Student: The target is a phage protein, with this sequence: MNDQQIEKEIAANGKTAARVTPEHIASIIASEHYFTAADGARFAHVQRSETYSVKIPDQPDELELLTFCVLVLKNGFTVTGESACASPENFDEEIGRKIARQNAVNKIWMLEGYLLKQKLSEQ

The starting nanobody, numbered sequentially along its chain, is: QVQLQESGGGLVQAGGSLRLSCVASGRISSTAMTVWFRQAPGKERKFVAAILGNIIGYAESVKGRFTISRDNAKNTVHLQMNSLKPEDTAVYYCHSYDSKTKGDYWGKGTQVTVSS

In silico complex, binder last:
């Protein structure tokens, strides 16, 4: 069951007290950034180096299997999510990005939930 | 197999502009890193600009003057070069690395000459 199906059930049952919604979460994301650990290492290497090589000698192949998502929120706060693939044969760029994104979004849910609870406690 | 082809080089006076293009002949992942390098006569190749998704980096010497961008529909990465100086004279190469296939692709280069 996805977040939209849950929201429809909540509204249909008349449970509309203050809460964090998927629409709110989506509305506060300003930008999304994706890269593998290997891509990040090569980018950093190229920017720091006077040489032109994008390859780092002896870079572990495992870095190619770790996908990062960085979400920048509209207030400037950042959250990350990661997805690690166990073997090269099962690596899928699109799936890795989706999992990494969901893991980052889960952190936003926790942050917004805490903020809402704090706000309600001040009433 | 991916092949890269640069275009847009030429002769331009100082203060002028050029737009370089790097066209890929095959599918490149949306998360592939594309880098522009340049090599002046008798010098080593040096980093100019890179793009990885929507993450962009520039060498300090070109910040504010050069803009890198990507057109995914055309498999093309562009380098807009403004306020060109004689020290920008070099052969410009595009490079793309496909982490999925371990493919390491280079273009043959395009000459940029900036006269004073």
């Amino acid at each position: 069951m996805n977040d939209q199906q849950i929201e429809k059930e909540i509204a249909a049952n008349g449970k509309t007290a203050a809460r964090v919604t998927p629409e709110h979460i989506a509305s506060i994301i300003a930008s999304e950034h994706y890269f593998t650990a290997a891509d990040g290492a090569r980018f950093a290497h190229v920017q720091r180096s006077e040489t032109y090589s994008v390859k780092i000698p002896d870079q572990p192949d495992e870095l190619e299997l770790l996908t990062f998502c960085v979400l920048v929120l509209k207030n400037g706060f950042t959250v990350t999510g990661e997805s690690a693939c166990a073997s090269p044969e099962n690596f899928d760029e699109e799936i890795g990005r989706k999992i990494a994104r969901q893991n980052a979004v889960n952190k936003i849910w926790m942050l917004e939930g805490y903020l809402l609870k704090q706000k309600l406690s001040e009433q | 197999q991916v092949q890269l082809q640069e275009s847009g080089g030429g002769l331009v006076q100082a203060g002028g502009s050029l737009r370089l293009s790097c066209v890929a002949s095959g599918r490149i992942s949306s998360t592939a890193m594309t880098v522009w390098f340049r090599q002046a006569p008798g010098k080593e190749r040096k980093f100019v600009a890179a793009i990885l998704g929507n993450i962009i980096g520039y060498a300090e010497s070109v910040k504010g003057r050069f803009t890198i961008s990507r057109d995914n529909a055309k498999n093309t990465v562009h380098l807009q070069m403004n306020s060109l100086k004689p020290e920008d004279t070099a052969v410009y190469y595009c490079h793309s690395y496909d982490s999925k296939t371990k493919g390491d692709y280079w273009g043959k280069g395009t000459q940029v000459t900036v006269s004073s």

Tutor: Every structure and binding effect discussed here is computed, not measured.

Student: Take S30R+H95D. The binder's Ser30, in CDR1, grazes target Arg97, and His95, in CDR3, rests against target Val54. How would this variant fare against the starting sequence?

Tutor: Likely better, by prediction, so it becomes the parent sequence. Arg30 forms a salt bridge with target Glu94, and Asp95 hydrogen-bonds to target Tyr52. These new polar pairings may outweigh two salt bridges lost elsewhere, though the swaps share the credit.

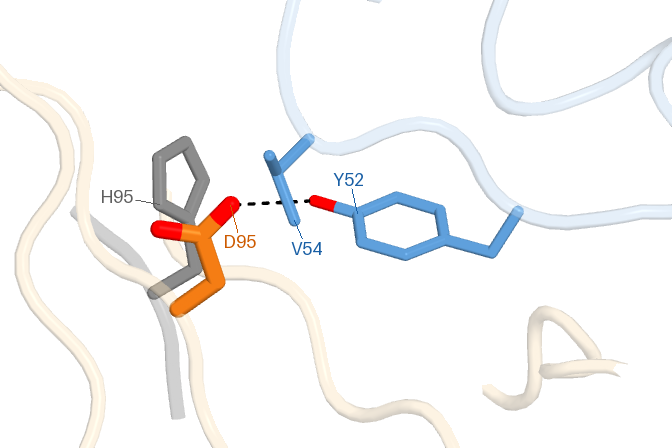
H95D near target Tyr52 and Val54, with the old side chain gray, the new one orange and target residues blue. Here and below, any dashes link polar atoms that lie close in one sampled model; the text counts only contacts that most of the models share.

Student: In I56T+D95H, the binder's Ile56, in CDR2, only brushes target Phe43, while Asp95 has that bond to target Tyr52. Gain, loss or neutral?

Tutor: A large predicted loss. Thr56 still brushes Phe43, but His95 returns to target Val54 and gives up the hydrogen bond. Two bonds to the target's backbone also disappear, so histidine may fit poorly here.

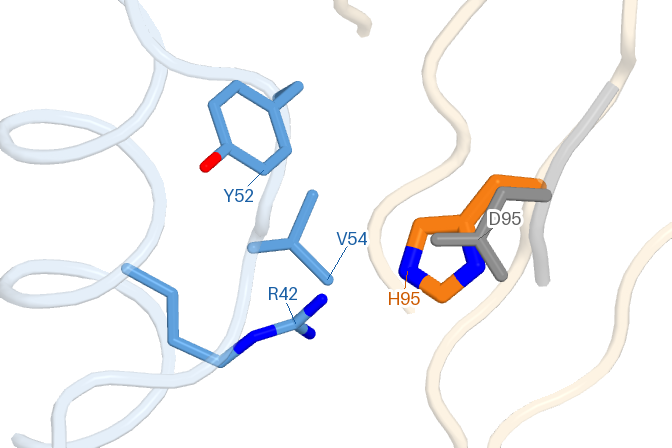
D95H with target Arg42, Tyr52 and Val54.

Student: I56V+D95N replaces the same two residues. Is it a help, a hindrance or neither?

Tutor: Neither, in the predictions, and the parent sequence stays. Val56 brushes target Phe43, and Asn95 just reaches target Val54. The bond to target Tyr52 is gone, while binder Asp104 regains a salt bridge with target Lys55. A compact polar side chain at 95 may therefore matter more than that particular bond.

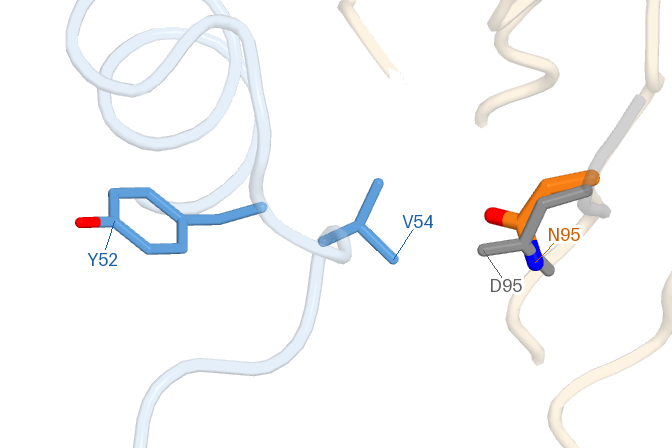
D95N beside target Tyr52 and Val54.

Student: Next is V35I+G57L. The binder's Val35, in CDR1, lies against target Val46 and Tyr52, and Gly57, in CDR2, skims target Phe43 and Gln47. Does it retain, exceed or fall short of the parent sequence's binding?

Tutor: It is predicted to fall far short, with no reliable placement on the target. Both swaps add bulk, so crowding is plausible, but there are no contacts to check.

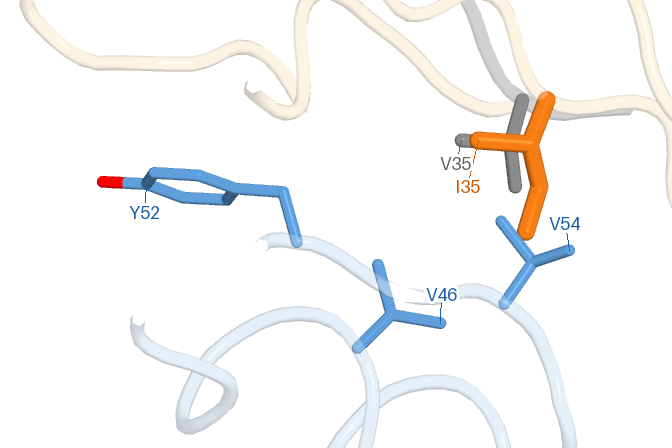
V35I with target Val46, Tyr52 and Val54.

Student: In G53E+Y97F, the binder's Gly53, in CDR2, has no lasting contact, and Tyr97, in CDR3, leans on target Arg42. Does this outperform the parent sequence?

Tutor: Yes, it is expected to, and both swaps carry forward. Glu53 forms a salt bridge with target Arg97, while Phe97 keeps target Arg42 and adds target Ile56. Charge pairing and extra nonpolar contact could each contribute.

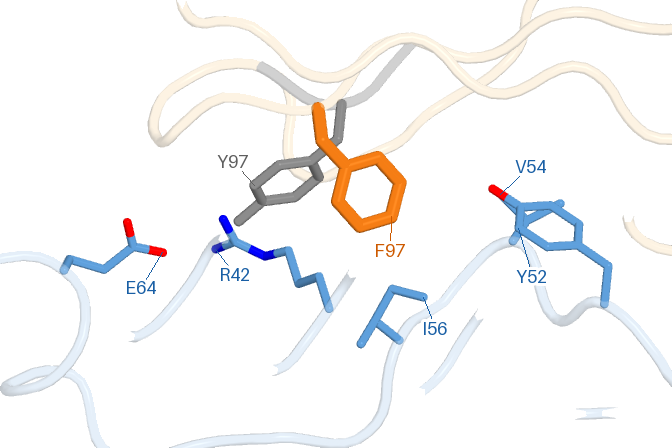
Y97F among target Arg42, Tyr52, Val54, Ile56 and Glu64.

Student: E53I+G103D replaces the binder's Glu53, partner of target Arg97, and Gly103, a CDR3 residue with no consistent contact. Would it help or hurt?

Tutor: Hurt, badly, according to the prediction, which finds no convincing complex. Isoleucine cannot make the salt bridge, and losing glycine may restrict the loop's shape. Either could be responsible.

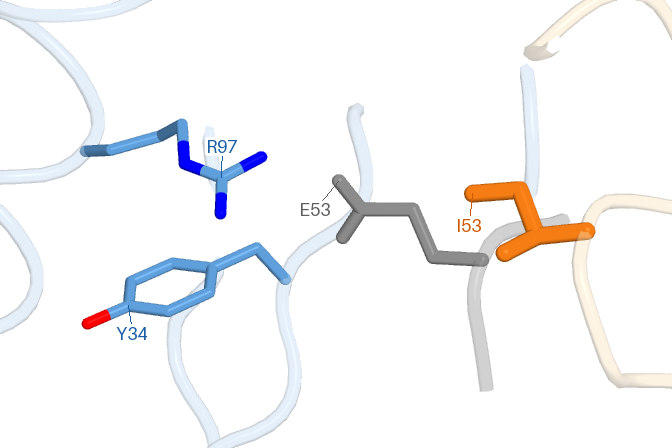
E53I near target Tyr34 and Arg97.

Student: Now G57Q+F97Y+D104E. The binder's Gly57 skims target Phe43 and Gln47, Phe97 contacts target Arg42 and Ile56, and Asp104, in CDR3, grazes target Val54. How would it compare with the parent sequence?

Tutor: Likely better in modelled binding, and it becomes the new parent sequence. Gln57 lies against target Phe43 and hydrogen-bonds to target Gln47. Tyr97 meets target Arg42, Val54 and Lys55, while Glu104 bonds to target Ser53 and the Val54 backbone. The longer side chains at 57 and 104 seem to close gaps, although no swap is isolated.

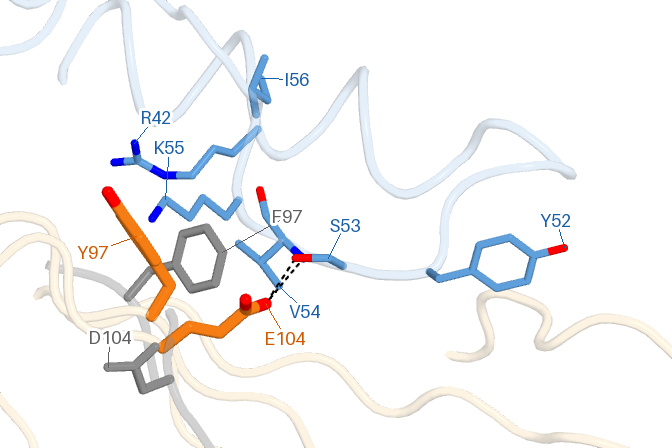
F97Y and D104E with target Arg42, Tyr52, Ser53, Val54, Lys55 and Ile56.

Student: In M33D+E104N, the binder's Met33, in CDR1, sits against target Arg42, Phe43 and Val46, and Glu104 holds the two hydrogen bonds you just described. Is that a gain, a loss or neutral?

Tutor: A large computed loss, and the binder shifts position. Asp33 gains a salt bridge with target Arg42 but loses methionine's packing, and Asn104 only brushes target Val54 and Ile56. The new charge pair apparently cannot make up for the lost nonpolar contact and hydrogen bonds.

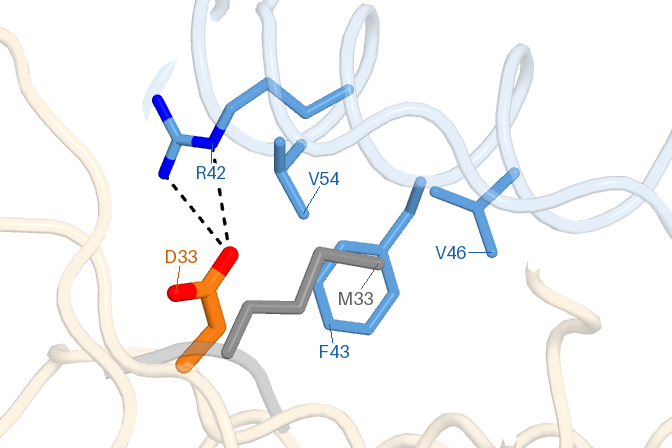
M33D with target Arg42, Phe43, Val46 and Val54.

Student: What is your verdict on I28L+E104H: help, hindrance or neither? The binder's Ile28, in CDR1, has no stable contact, and Glu104 bonds to target Ser53 and Val54.

Tutor: A predicted help, so this is now the parent sequence. His104 keeps the bond to the target's Val54 backbone, drops the one to Ser53, and lays its ring against Val54 and Ile56. Leu28 still makes no stable contact, which points toward the histidine, although an indirect effect on CDR1 remains possible.

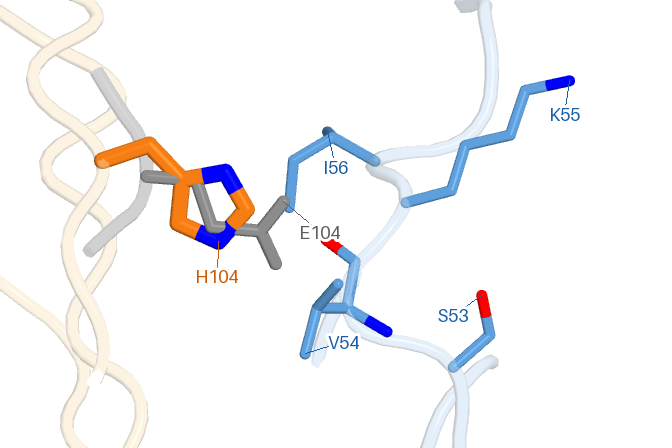
E104H beside target Ser53, Val54, Lys55 and Ile56.

Student: Consider V35K+I55K+K102T. The binder's Val35 touches target Tyr52, Ile55 in CDR2 nestles against target His33, Phe35 and Phe43, and Lys102 in CDR3 pairs with target Glu64. Does it match, exceed or fall short of the parent sequence?

Tutor: It falls far short in predicted binding, with no dependable docked arrangement. Two charges replace nonpolar residues facing aromatic rings, and a salt bridge is removed. Any of these could be costly.

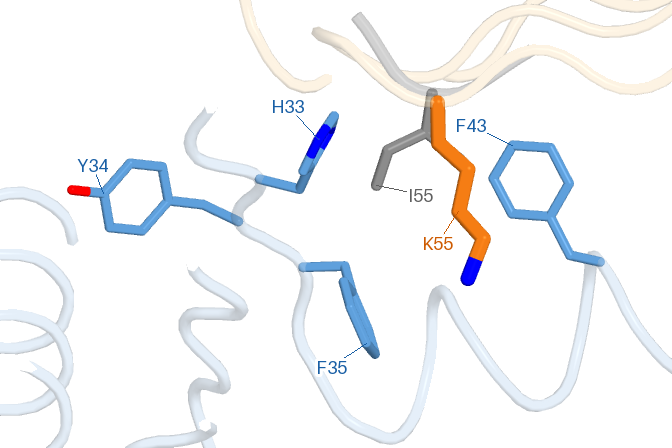
I55K, laid onto the parent sequence's pose, with target His33, Tyr34, Phe35 and Phe43.

Student: I55L+Y97I changes that same Ile55 and the binder's Tyr97, now against target Arg42 and Ile56. Does it outperform the parent sequence?

Tutor: No, it is computed to underperform by a wide margin. Leu55 keeps all of isoleucine's partners, whereas Ile97 keeps only target Arg42. Binder Arg30 also loses a salt bridge with target Glu93. I suspect the missing ring at 97, though leucine's different branching may matter too.

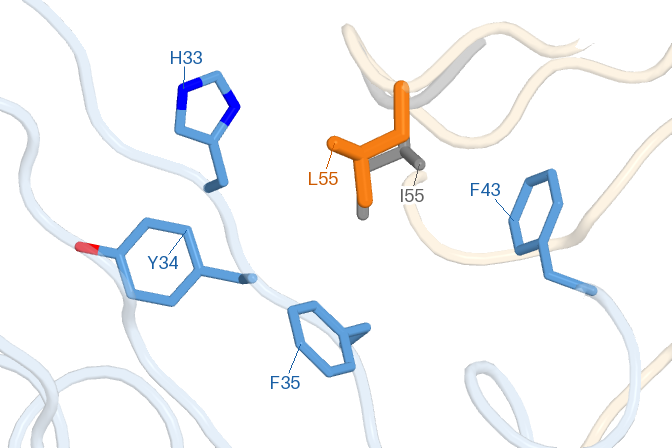
I55L with target His33, Tyr34, Phe35 and Phe43.

Student: In Q57G+D95H, the binder's Gln57 rests on target Phe43 and Gln47, while Asp95 bonds to target Tyr52 and touches target Val54. Does this help or hurt?

Tutor: It is expected to hurt, though less drastically. Gly57 hardly reaches its neighbors, and His95 holds no steady contact. Both positions lose their grip, which fits the earlier suggestion that histidine is a poor choice at 95.

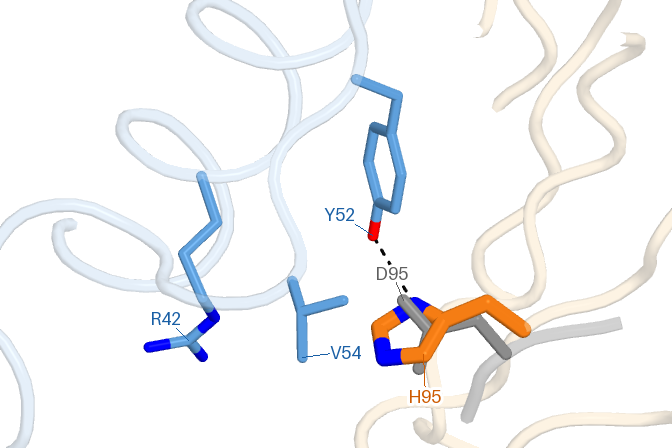
D95H near target Arg42, Tyr52 and Val54.

Student: How would L52D+K102N fare against the parent sequence? The binder's Leu52, in CDR2, presses against target Asp39 and Phe43, and Lys102 pairs with target Glu64.

Tutor: Likely far worse, as no credible complex is predicted. Asp52 would put a negative charge beside target Asp39 and remove nonpolar cover from Phe43. Asn102 also cannot form the salt bridge, so the cause may be shared.

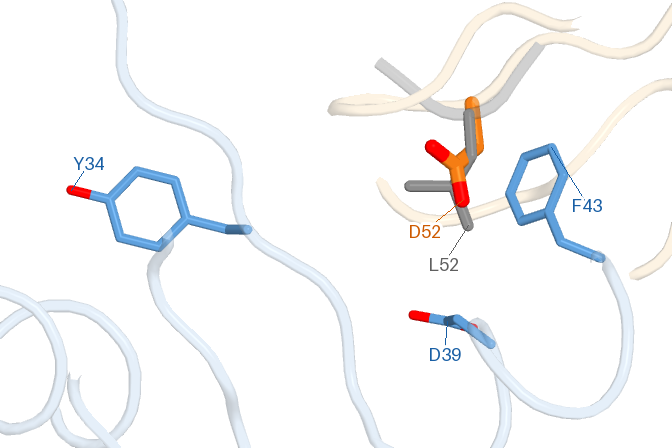
L52D, laid onto the parent sequence's pose, with target Tyr34, Asp39 and Phe43.

Student: L52Y+S99Y replaces that Leu52 and the binder's Ser99, a CDR3 residue lightly touching target Thr36, Asp39 and Glu64. Gain, loss or neutral?

Tutor: A large predicted loss, again without a trustworthy placement. Two bulky rings may not fit where leucine and serine sit, but no contacts are available to confirm that.

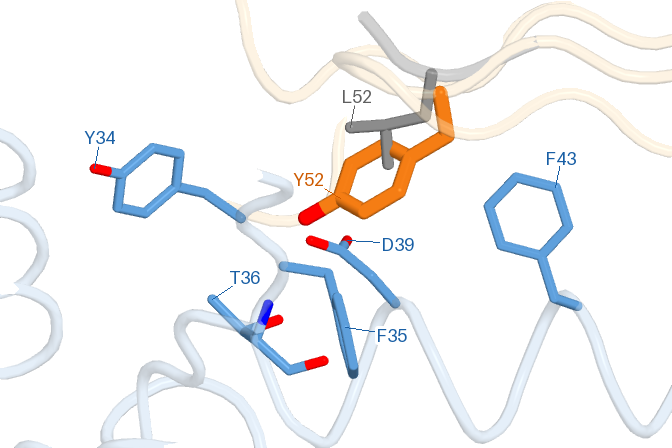
L52Y, laid onto the parent sequence's pose, with target Tyr34, Phe35, Thr36, Asp39 and Phe43.

Student: Then R30Y+Y97D+S99N. The binder's Arg30 pairs with target Glu93 and Glu94, close to the like-charged target Arg97. Binder Tyr97 lies on target Arg42 and Ile56, and Ser99 has those light contacts. A help, a hindrance or neither?

Tutor: A severe hindrance in the modelling, which settles on no clear binding position. Losing the positive charge at 30 and the ring at 97 could each explain it, and Asn99's part is unknown.

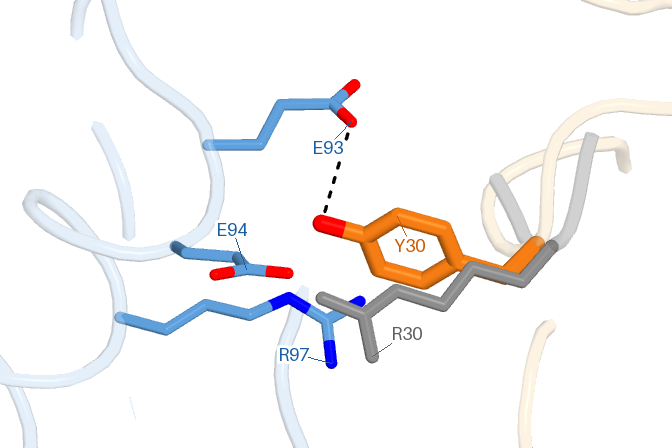
R30Y beside target Glu93, Glu94 and Arg97.

Student: In L52M+N54K, the binder's Leu52 contacts target Asp39 and Phe43, and Asn54, in CDR2, hydrogen-bonds to target His33 and the Glu32 backbone. Does it retain, exceed or fall short of the parent sequence's binding?

Tutor: It is predicted to fall far short. Met52 keeps leucine's partners, but Lys54 loses both hydrogen bonds, and binder Ile55 slips off target His33. Asparagine's short amide probably suits this strand better than a long lysine, even with target Glu32 nearby.

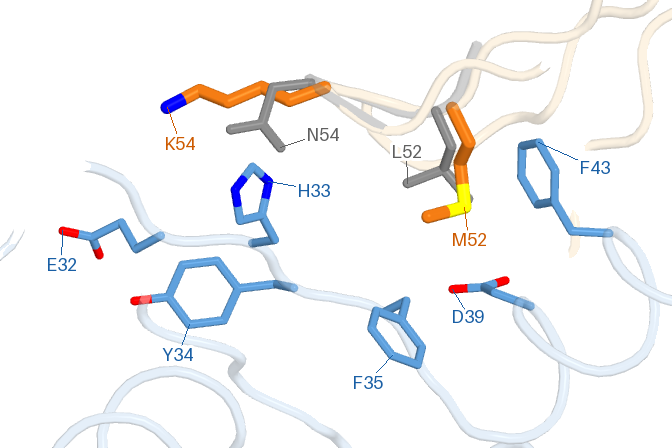
L52M and N54K with target Glu32, His33, Tyr34, Phe35, Asp39 and Phe43.

Student: Which design comes out best overall?

Tutor: The one carrying I28L+S30R+G53E+G57Q+H95D+D104H, predicted to bind far better than the start. Its sequence is: QVQLQESGGGLVQAGGSLRLSCVASGRLSRTAMTVWFRQAPGKERKFVAAILENIIQYAESVKGRFTISRDNAKNTVHLQMNSLKPEDTAVYYCDSYDSKTKGHYWGKGTQVTVSS

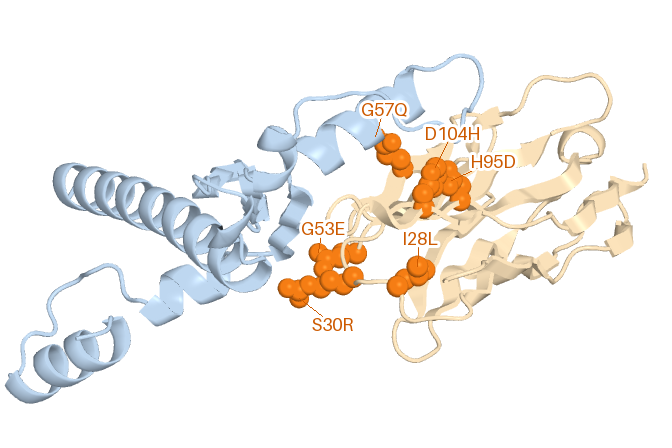
The final complex, with the target pale blue, the binder pale orange and side chains that differ from the start as orange spheres.

Student: What does this target want from a binder?

Tutor: The predictions favor covering the helix around target Phe43 with the binder's Met33, Leu52 and Ile55, with Gln57 alongside and an aromatic ring at 97 against target Arg42. The target's loop from Tyr52 to Ile56 suits a compact polar residue at binder position 95 and histidine at 104, supported by framework Phe37, Arg45 and Trp106. Around these, the favored polar pairs are binder Arg30 with target Glu93 and Glu94, binder Glu53 with target Arg97, binder Lys102 with target Glu64, and binder Asn54 with target Glu32 and His33.

They disfavor charges at binder positions 33, 35, 52 and 55, extra bulk at 35, 52 and 99, histidine at 95, and losing the ring at 97. Every variant combines swaps, so each single-position preference remains an inference.